Student: Let me put the two chains down first. The target is a bacterial inorganic diphosphatase: MKSKTTSTPRKAPQNSSTLDVIIETPKGSRNKLKYEPENRKFKLSKIMPEGMMFPYDFGFVPSTKAEDGDPLDVLVLTDAPLFPGCLVECRLIGAIEAEQTQEGRTNRNDRLIAVAGPSLLYSEIENLQELNPQVLKQIEAFFVNYQGARGVEVEILGHSGPQKAHQLVNKASHKKEAA
The binder is a minibinder, and its starting design is: GLRAEIERLLQMARDHFIRDLGMSRALADQIVEQHRRYFMGLIANGREAEAQHAADMNQKALEATIRYFRAQQ

In silico complex, binder last:
Amino acid sequence: MKSKTTSTPRKAPQNSSTLDVIIETPKGSRNKLKYEPENRKFKLSKIMPEGMMFPYDFGFVPSTKAEDGDPLDVLVLTDAPLFPGCLVECRLIGAIEAEQTQEGRTNRNDRLIAVAGPSLLYSEIENLQELNPQVLKQIEAFFVNYQGARGVEVEILGHSGPQKAHQLVNKASHKKEAA
Amino acid sequence: GLRAEIERLLQMARDHFIRDLGMSRALADQIVEQHRRYFMGLIANGREAEAQHAADMNQKALEATIRYFRAQQ
């Protein structure tokens, strides 16, 4: 264990860009769970095709609304699957920029990627480009294959860093905290 | 021990799923069993430190979530 125990901590105290995420579907699940805010209930939304499961925890950012009316989705890198409903403080590390085509209509649909705050495995990751490239490719393949099985074509356009990912969150926040 | 700690954690999660998150008993039991298999799989493969870490992460997150939910009252 080598560490810089005497100097300024590596970015965590100087980086105030954290984000609360509510986990819906844990890593490894074939059951896609969805939170219904009006009922305050979790329900089974879909069952993944055989041989397909979420590669990491999947959840949403409370108090946001994407163009489809649902809160913004986030894939959360964490050391272990978390229980559905857990509120977890995360760090955004970026977004996978993508377009989705369904029934002849193409819309931008960027996928937010974050690290759970208590993660040990990912504690040093601050940007998507710091991930093992094979892990990133596997995440992209998951989204392409999952949506493809639903008849939705996904095209990966590129990647963006944490600053742009935060801009996406800010745009989706309809209720800035004036109160 | 670790196994007993995990079972207590799973029971607390189950109660939260049903009582606070409105899950059916069947869905809650399915989710709990999936997590049990995860934890016990690590232990069976001699990876107790990883199982402990996973349990700690989940317990901390669950406790925070229960506090958050109650604060919304």
């Amino acid at each position: 264990m080598k560490s810089k125990t005497t100097s300024t901590p590596r970015k965590a105290p100087q980086n105030s860009s954290t984000l609360d995420v509510i986990i819906e579907t844990p890593k490894g699940s074939r059951n896609k769970l969805k939170y219904e805010p009006e009922n305050r209930k979790f329900k089974l939304s879909k069952i993944m095709p055989e041989g397909m499961m979420f590669p990491y925890d999947f959840g949403f950012v409370p108090s946001t609304k994407a163009e489809d009316g649902d809160p913004l989705d986030v894939l959360v890198l964490t050391d272990a699957p978390l229980f559905p409903g857990c509120l977890v403080e995360c760090r955004l590390i970026g977004a996978i920029e993508a377009e989705q085509t369904q029934e002849g209509r193409t819309n931008r649909n960027d996928r937010l990627i974050a690290v759970a705050g208590p993660s040990l495995l990912y504690s040093e990751i601050e940007n998507l480009q710091e991930l093992n490239p094979q892990v990133l490719k596997q995440i992209e393949a998951f989204f392409v294959n999952y949506q493809g099985a639903r008849g939705v074509e996904v095209e990966i356009l590129g990647h963006s860093g944490p600053q742009k990912a935060h801009q996406l969150v800010n745009k989706a926040s309809h209720k800035k905290e004036a109160a | 021990g670790l196994r007993a700690e995990i079972e207590r954690l799973l029971q607390m999660a189950r109660d939260h799923f049903i009582r606070d998150l409105g899950m059916s008993r069947a869905l809650a039991d399915q989710i709990v069993e999936q997590h049990r298999r995860y934890f016990m799989g690590l232990i069976a493969n001699g990876r107790e430190a990883e199982a402990q870490h996973a349990a700690d992460m989940n317990q901390k997150a669950l406790e925070a979530t229960i506090r958050y939910f109650r604060a919304q009252q």
What does the site look like?

Tutor: The enzyme splits pyrophosphate into phosphate. The modelled site has a greasy loop, the target's D79, A80, P81, L82, F83 and P84, beside strand residues such as L33, F42, C86 and L87. The binder covers it with three helices. Helix 1 sets L9, L10, A13 and F17 around the target's F83. Helix 2 brings L27, I31, H35 and Y38. Helix 3 brings H53, M57, N58, A61, L62, T65 and Y68. Every structure and every outcome we discuss comes from a structure prediction model; no assay has measured any of it.

Student: The first step makes two mutations, Y38->L in helix 2 and M57->L in helix 3. How does the pair do?

Tutor: It is predicted to weaken binding, so the starting design remains the incumbent. The binder's Y38 packs against the target's A80 and P81, and L38 keeps only P81. M57 lies against D79, L82 and P118, and L57 keeps only P118. The smaller side chains probably cover less of the loop, though the pair doesn't show which loss matters more.

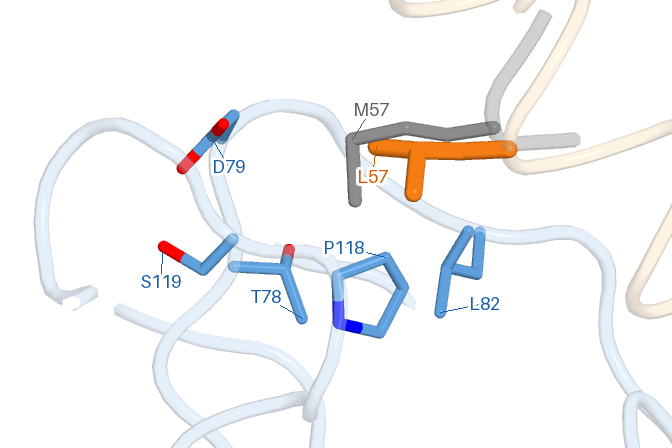
Close-up of M57->L, with the old side chain in gray, the new one in orange and the target's T78, D79, L82, P118 and S119 in blue. The close-ups each come from a single predicted structure, whose polar contacts are dashed; a bond that most other predictions lack is treated as absent in the text.

Student: The next step pairs M12->Q in helix 1 with F69->I in helix 3. What happens?

Tutor: This pair is predicted to be beneficial, and both mutations carry forward into a new incumbent. The contacts don't explain why. Position 12 has no steady contact with the target before or after, and F69 only grazes the target's R40, a touch that I69 gives up. Any benefit may lie within the binder itself, and neither mutation can be credited alone.

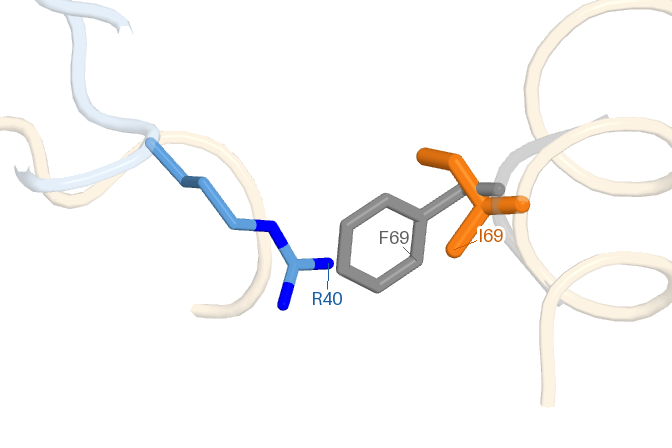
Close-up of F69->I, with the target's R40.

Student: Now two helix 3 positions change together: A54->V and Y68->V. One side chain grows and the other shrinks. Where does that lead?

Tutor: To a large predicted loss of binding, and the incumbent stays. V54 does settle against the target's A80, which A54 hardly reaches. But Y68 packs on the target's L87, and V68 scarcely meets it. Losing a big aromatic side chain there is a likely cause, though the two mutations were not separated.

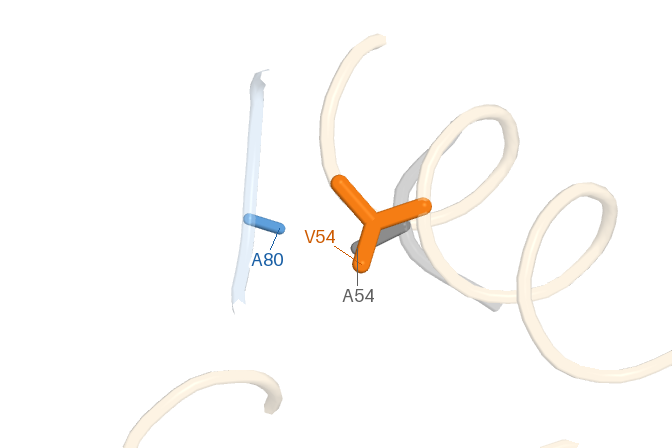
Close-up of A54->V, with the target's A80.

Student: Position 57 again, this time by itself: M57->Q. Does a polar side chain of similar length serve?

Tutor: No, it is predicted to weaken binding, and M57 stays. The side chain of Q57 gains a hydrogen bond to the backbone of the target's P118, but the packing on D79, L82 and P118 goes. Because this mutation stands alone, the loss belongs to it. The likely reason is that one polar contact doesn't repay the lost greasy packing.

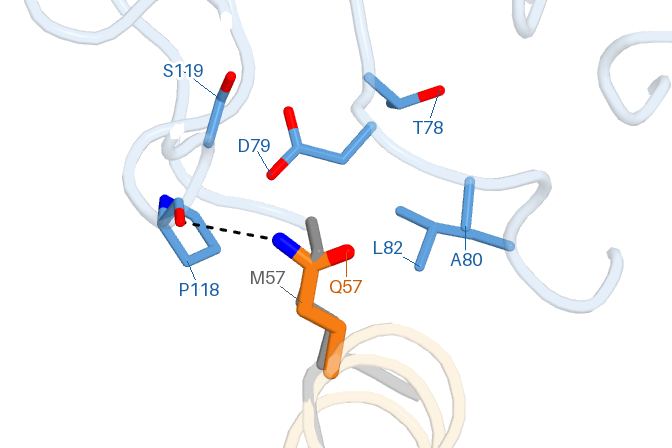
Close-up of M57->Q, with the target's T78, D79, A80, L82, P118 and S119.

Student: And M57->E, combined with L9->V in helix 1?

Tutor: The pair is strongly deleterious by prediction, so neither is kept. V9 still packs on the target's F83. E57 holds on to P118 but loses D79 and L82, and the binder's nearby H53 no longer packs on D79. A negative charge close to the target's acidic D79 is a plausible culprit, although L9->V could contribute.

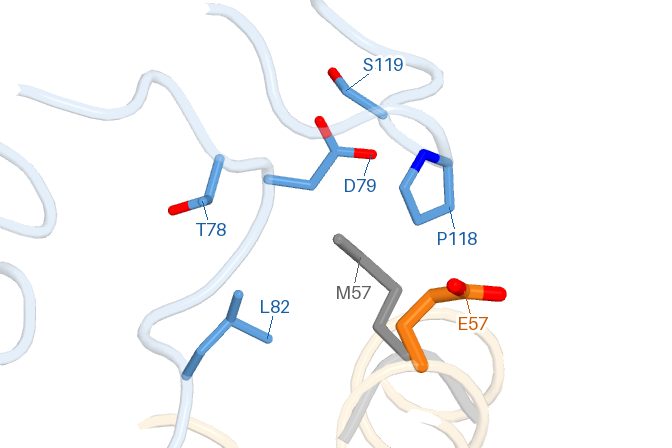
Close-up of M57->E, with the target's T78, D79, L82, P118 and S119.

Student: The next step is a single mutation in helix 1, Q11->E, which adds a negative charge. What does it change?

Tutor: Almost nothing: it is predicted to be neutral, and the incumbent keeps Q11. Neither side chain has a steady contact with the target, which fits the flat result.

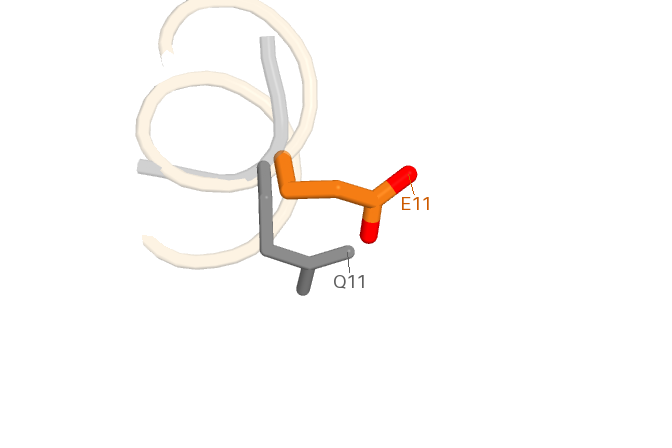
Close-up of Q11->E, with no target residue near enough to be drawn.

Student: In helix 2, H35->M swaps an aromatic ring for a flexible, greasy chain. Better or worse?

Tutor: Worse; binding is predicted to weaken, and H35 stays. In the incumbent, H35 packs on the target's P26, P81, L82 and F83, whereas M35 keeps only P81 and F83. The binder's L27 picks up L44 without rescuing the design. A flat ring may simply suit this patch of prolines and F83 better than a floppy chain.

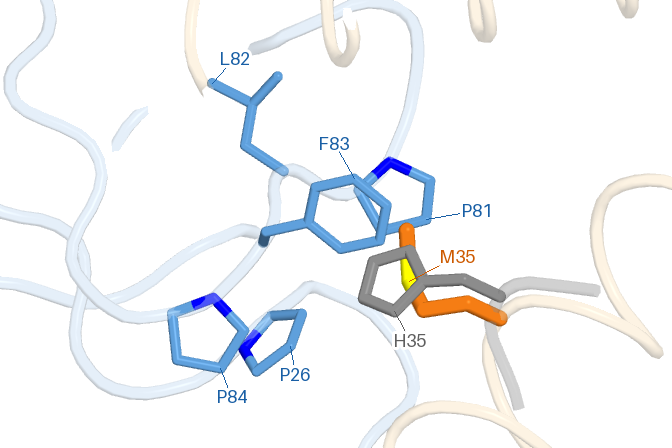
Close-up of H35->M, with the target's P26, P81, L82, F83 and P84.

Student: Three mutations come at once now: L10->P and L21->D in helix 1, and L62->F in helix 3. What does the model make of them?

Tutor: It predicts a severe weakening, and the incumbent is unchanged. The model no longer settles on a trustworthy placement for the binder, so there are no new contacts to compare. Before the change, L10 packs on the target's F83, L21 packs on F42 and pairs with it backbone to backbone, and L62 grazes C86. Proline tends to break helices, and aspartate puts a charge where a greasy residue sat; either could be to blame.

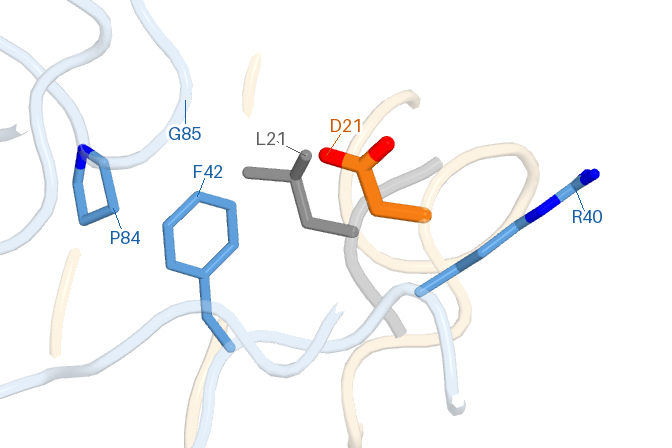
Close-up of L21->D, with the target's R40, F42, P84 and G85.

Student: Then N58->V in helix 3, alone. It trades a polar side chain for a greasy one on a greasy site. How does it fare?

Tutor: It is predicted to be highly deleterious, so N58 stays. The side chain of N58 hydrogen-bonds to the backbone of the target's P81 and F83 while packing on L82 and F83. V58 keeps only the packing on F83. Valine's side chain cannot hydrogen-bond, which probably leaves those backbone groups without a partner.

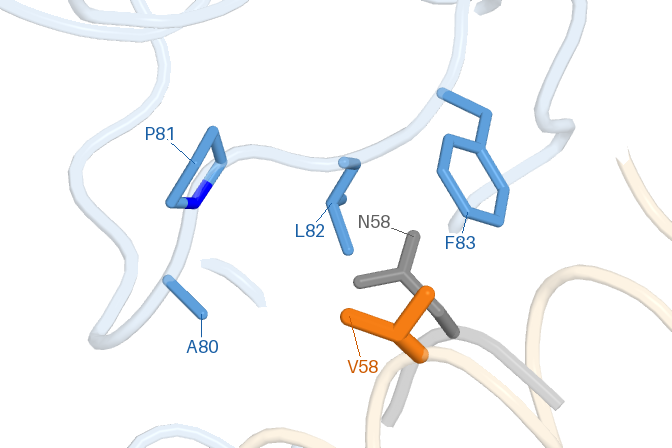
Close-up of N58->V, with the target's A80, P81, L82 and F83.

Student: What if N58 becomes histidine, which can still hydrogen-bond? That step has N58->H with L10->I and L21->A.

Tutor: Binding is again predicted to fall sharply, and none of the three is adopted. The predicted placement is too uncertain to read contacts from. Histidine is bulkier than asparagine and may not fit the same spot, but the smaller A21 could equally have cost grip on the target's F42. The step can't tell them apart.

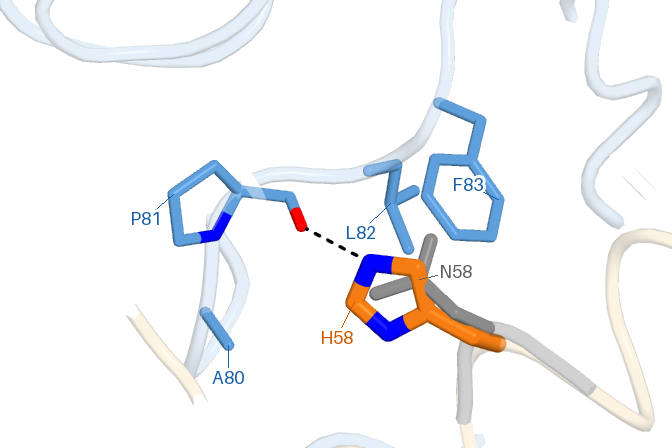
Close-up of N58->H, with the target's A80, P81, L82 and F83.

Student: Helix 2 takes two mutations next, L27->F and Q34->E. What is the verdict?

Tutor: The pair is predicted to weaken binding, and the incumbent holds. On paper the contacts improve: F27 packs on the target's L33, K43 and L44 where L27 has only L33, and the side chain of E34 hydrogen-bonds to S29 and N31. The contacts therefore don't explain the loss, a reminder that more touching need not mean a better design.

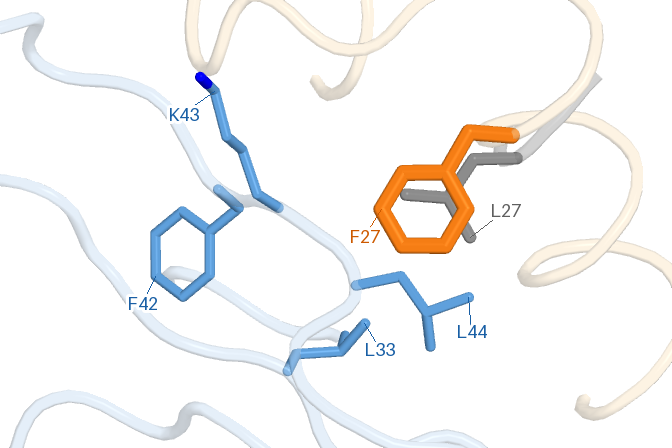
Close-up of L27->F, with the target's L33, F42, K43 and L44.

Student: The following step trims two aromatics, F17->L in helix 1 and Y38->I in helix 2. Does the interface tolerate that?

Tutor: Not according to the model, which predicts much weaker binding; both aromatics stay. L17 keeps the target's P84 but loses F83, and I38 keeps P81 but loses A80. The binder's H53 also lets go of D79. Less aromatic surface against the loop is the likely common thread, with the blame shared between the two.

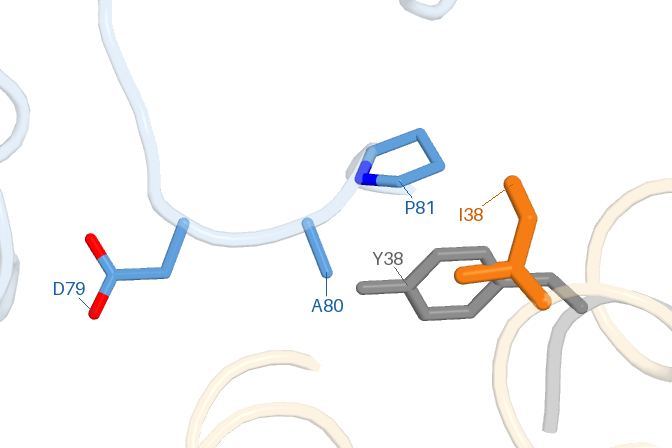
Close-up of Y38->I, with the target's D79, A80 and P81.

Student: Back in helix 1, H16->F is a single change at a residue with no steady contact. Does it matter?

Tutor: It does: the mutation is predicted to strengthen binding, and F16 joins the incumbent. F16 packs on the target's G85, and the binder's L21 and L62 now pack on G85 and C86. A large greasy ring probably fills space that H16 left unused, and since the mutation stands alone, the gain is its own.

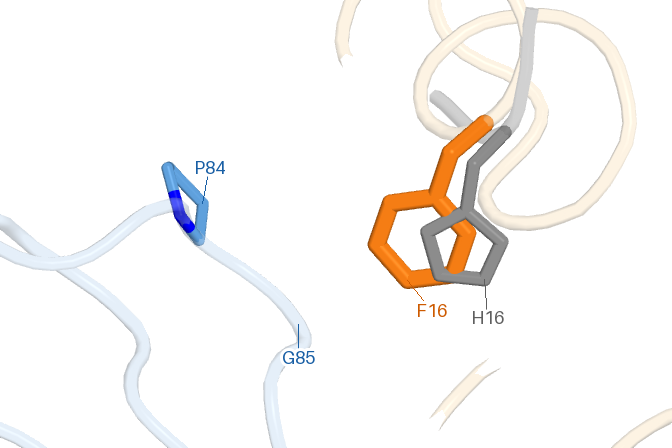
Close-up of H16->F, with the target's P84 and G85.

Student: Next come M23->W in the loop after helix 1, H35->I in helix 2 and N58->A in helix 3. What is the outcome?

Tutor: The trio is predicted to be very damaging, and the incumbent stands. Once more the model gives no reliable placement. What is at stake is clear from the incumbent: H35's packing on P26, P81 and F83, and N58's side-chain hydrogen bonds to the backbone of P81 and F83. Alanine cannot make those bonds, which may be part of the trouble.

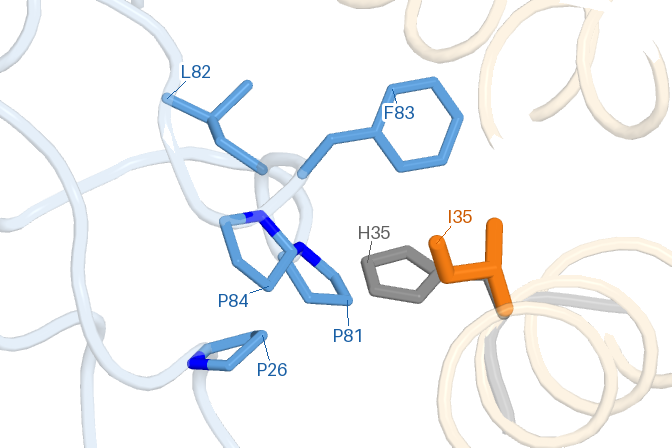
Close-up of H35->I, the variant laid onto the earlier design's pose, with the target's P26, P81, L82, F83 and P84.

Student: Another trio: Q34->E and H35->F in helix 2, with T65->G in helix 3. What now?

Tutor: Together they are predicted to be beneficial, and all three enter the incumbent. F35 packs on the target's P26, P81, L82 and F83, adding L82 to what H35 touched. E34 just brushes N31. G65 loses the threonine's packing on C86 and its side-chain hydrogen bond to the backbone of L87, yet the binder's A61 now pairs with L87 backbone to backbone. A greasier ring at 35 is a reasonable explanation, but the trio doesn't isolate it.

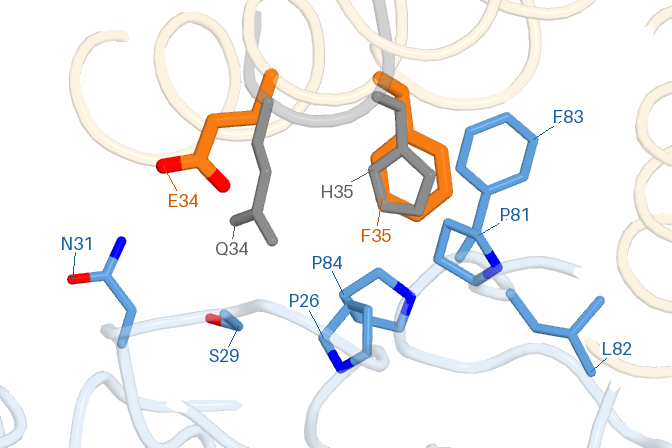
Close-up of H35->F and Q34->E, with the target's P26, S29, N31, P81, L82, F83 and P84.

Student: Then E34->Q and I69->F, which restore the starting residues, come with Q72->N. Do they shift anything?

Tutor: Overall they are predicted to be neutral, so the incumbent is kept. Q34 loses the faint touch on N31, and N72 keeps the hydrogen bond from its own backbone to the target's R40. F69 packs on I22, Y35, F42 and G85, far more than I69 reaches, yet no gain follows, and the contacts don't say why.

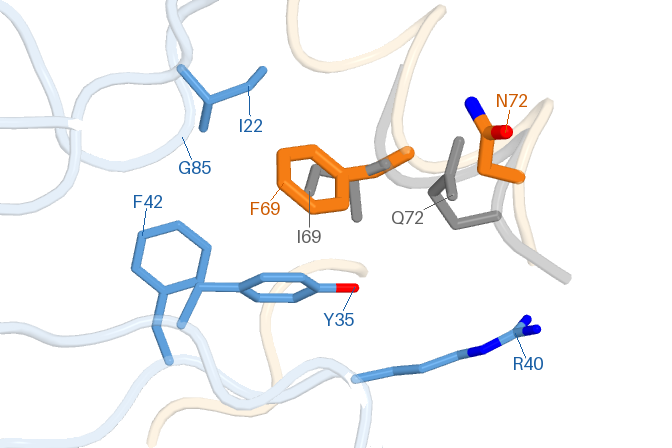
Close-up of I69->F and Q72->N, with the target's I22, Y35, R40, F42 and G85.

Student: I69->F appears again, now with F17->H and A61->G. Same story?

Tutor: Yes, the prediction is no real change, and the incumbent stays. H17 still packs on the target's F83 and P84, and its side chain adds a hydrogen bond to the backbone of P84. G61 loses the packing on C86 but keeps its backbone pairing with L87. F69 makes the same broad contacts as before. Gains and losses may cancel here.

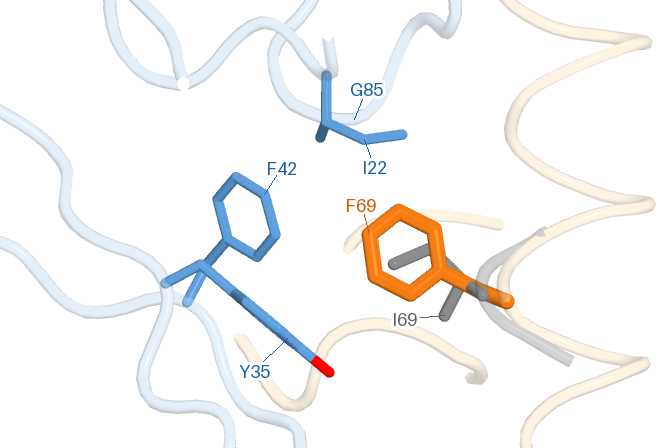
Close-up of I69->F, with the target's I22, Y35, F42 and G85.

Student: And L9->Q in helix 1, on its own?

Tutor: Neutral by prediction, and L9 remains. Q9 still packs on the target's F83, so the contact survives the change in polarity, which fits the result.

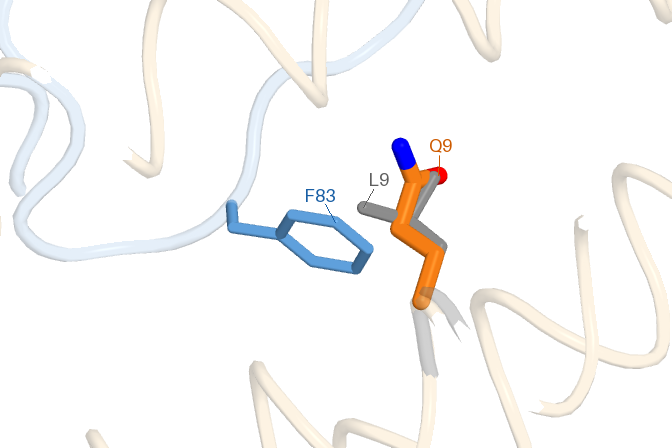
Close-up of L9->Q, with the target's F83.

Student: So which design ends up on top?

Tutor: The incumbent carrying M12->Q, F69->I, H16->F, Q34->E, H35->F and T65->G. It is predicted to bind far better than the starting design. Its sequence is: GLRAEIERLLQQARDFFIRDLGMSRALADQIVEEFRRYFMGLIANGREAEAQHAADMNQKALEAGIRYIRAQQ

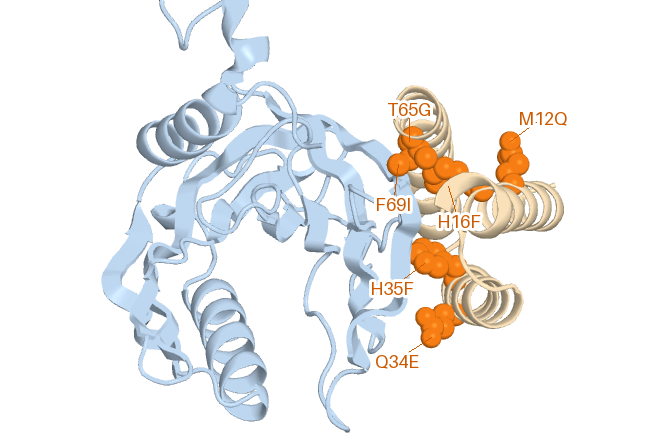
The whole final complex, with the target in pale blue, the binder in pale orange and the side chains that differ from the start as orange spheres.

Student: What does this target want from a binder, then?

Tutor: The predictions favor a greasy, partly aromatic surface around the 79 to 84 loop, with a few well-placed polar groups. The clearest evidence comes from single mutations. Position 57 favors methionine: glutamine weakens the prediction, and leucine and glutamate sit in losing pairs. Position 58 favors asparagine, whose side chain bonds to the loop's backbone; valine alone is costly, and histidine and alanine appear only in failed trios. Position 16 favors phenylalanine against G85.

Position 35 seems to want an aromatic ring. Methionine alone loses to histidine, and phenylalanine arrives in a winning trio, so its share is uncertain. Y38 and Y68 look worth keeping as large aromatics, and L21 as a greasy residue against F42, but each was changed only alongside others. Position 17 is looser: leucine falls in a losing pair, while histidine sits in a neutral trio.

Position 9 accepts glutamine, and position 11, away from the target, accepts a charge. As for what to avoid, the predictions advise against giving up N58's hydrogen bonds, shrinking the side chains that cover the loop, or placing a negative charge beside D79. They also warn against judging by contact alone, since F27 and F69 both touch more of the target without a predicted gain.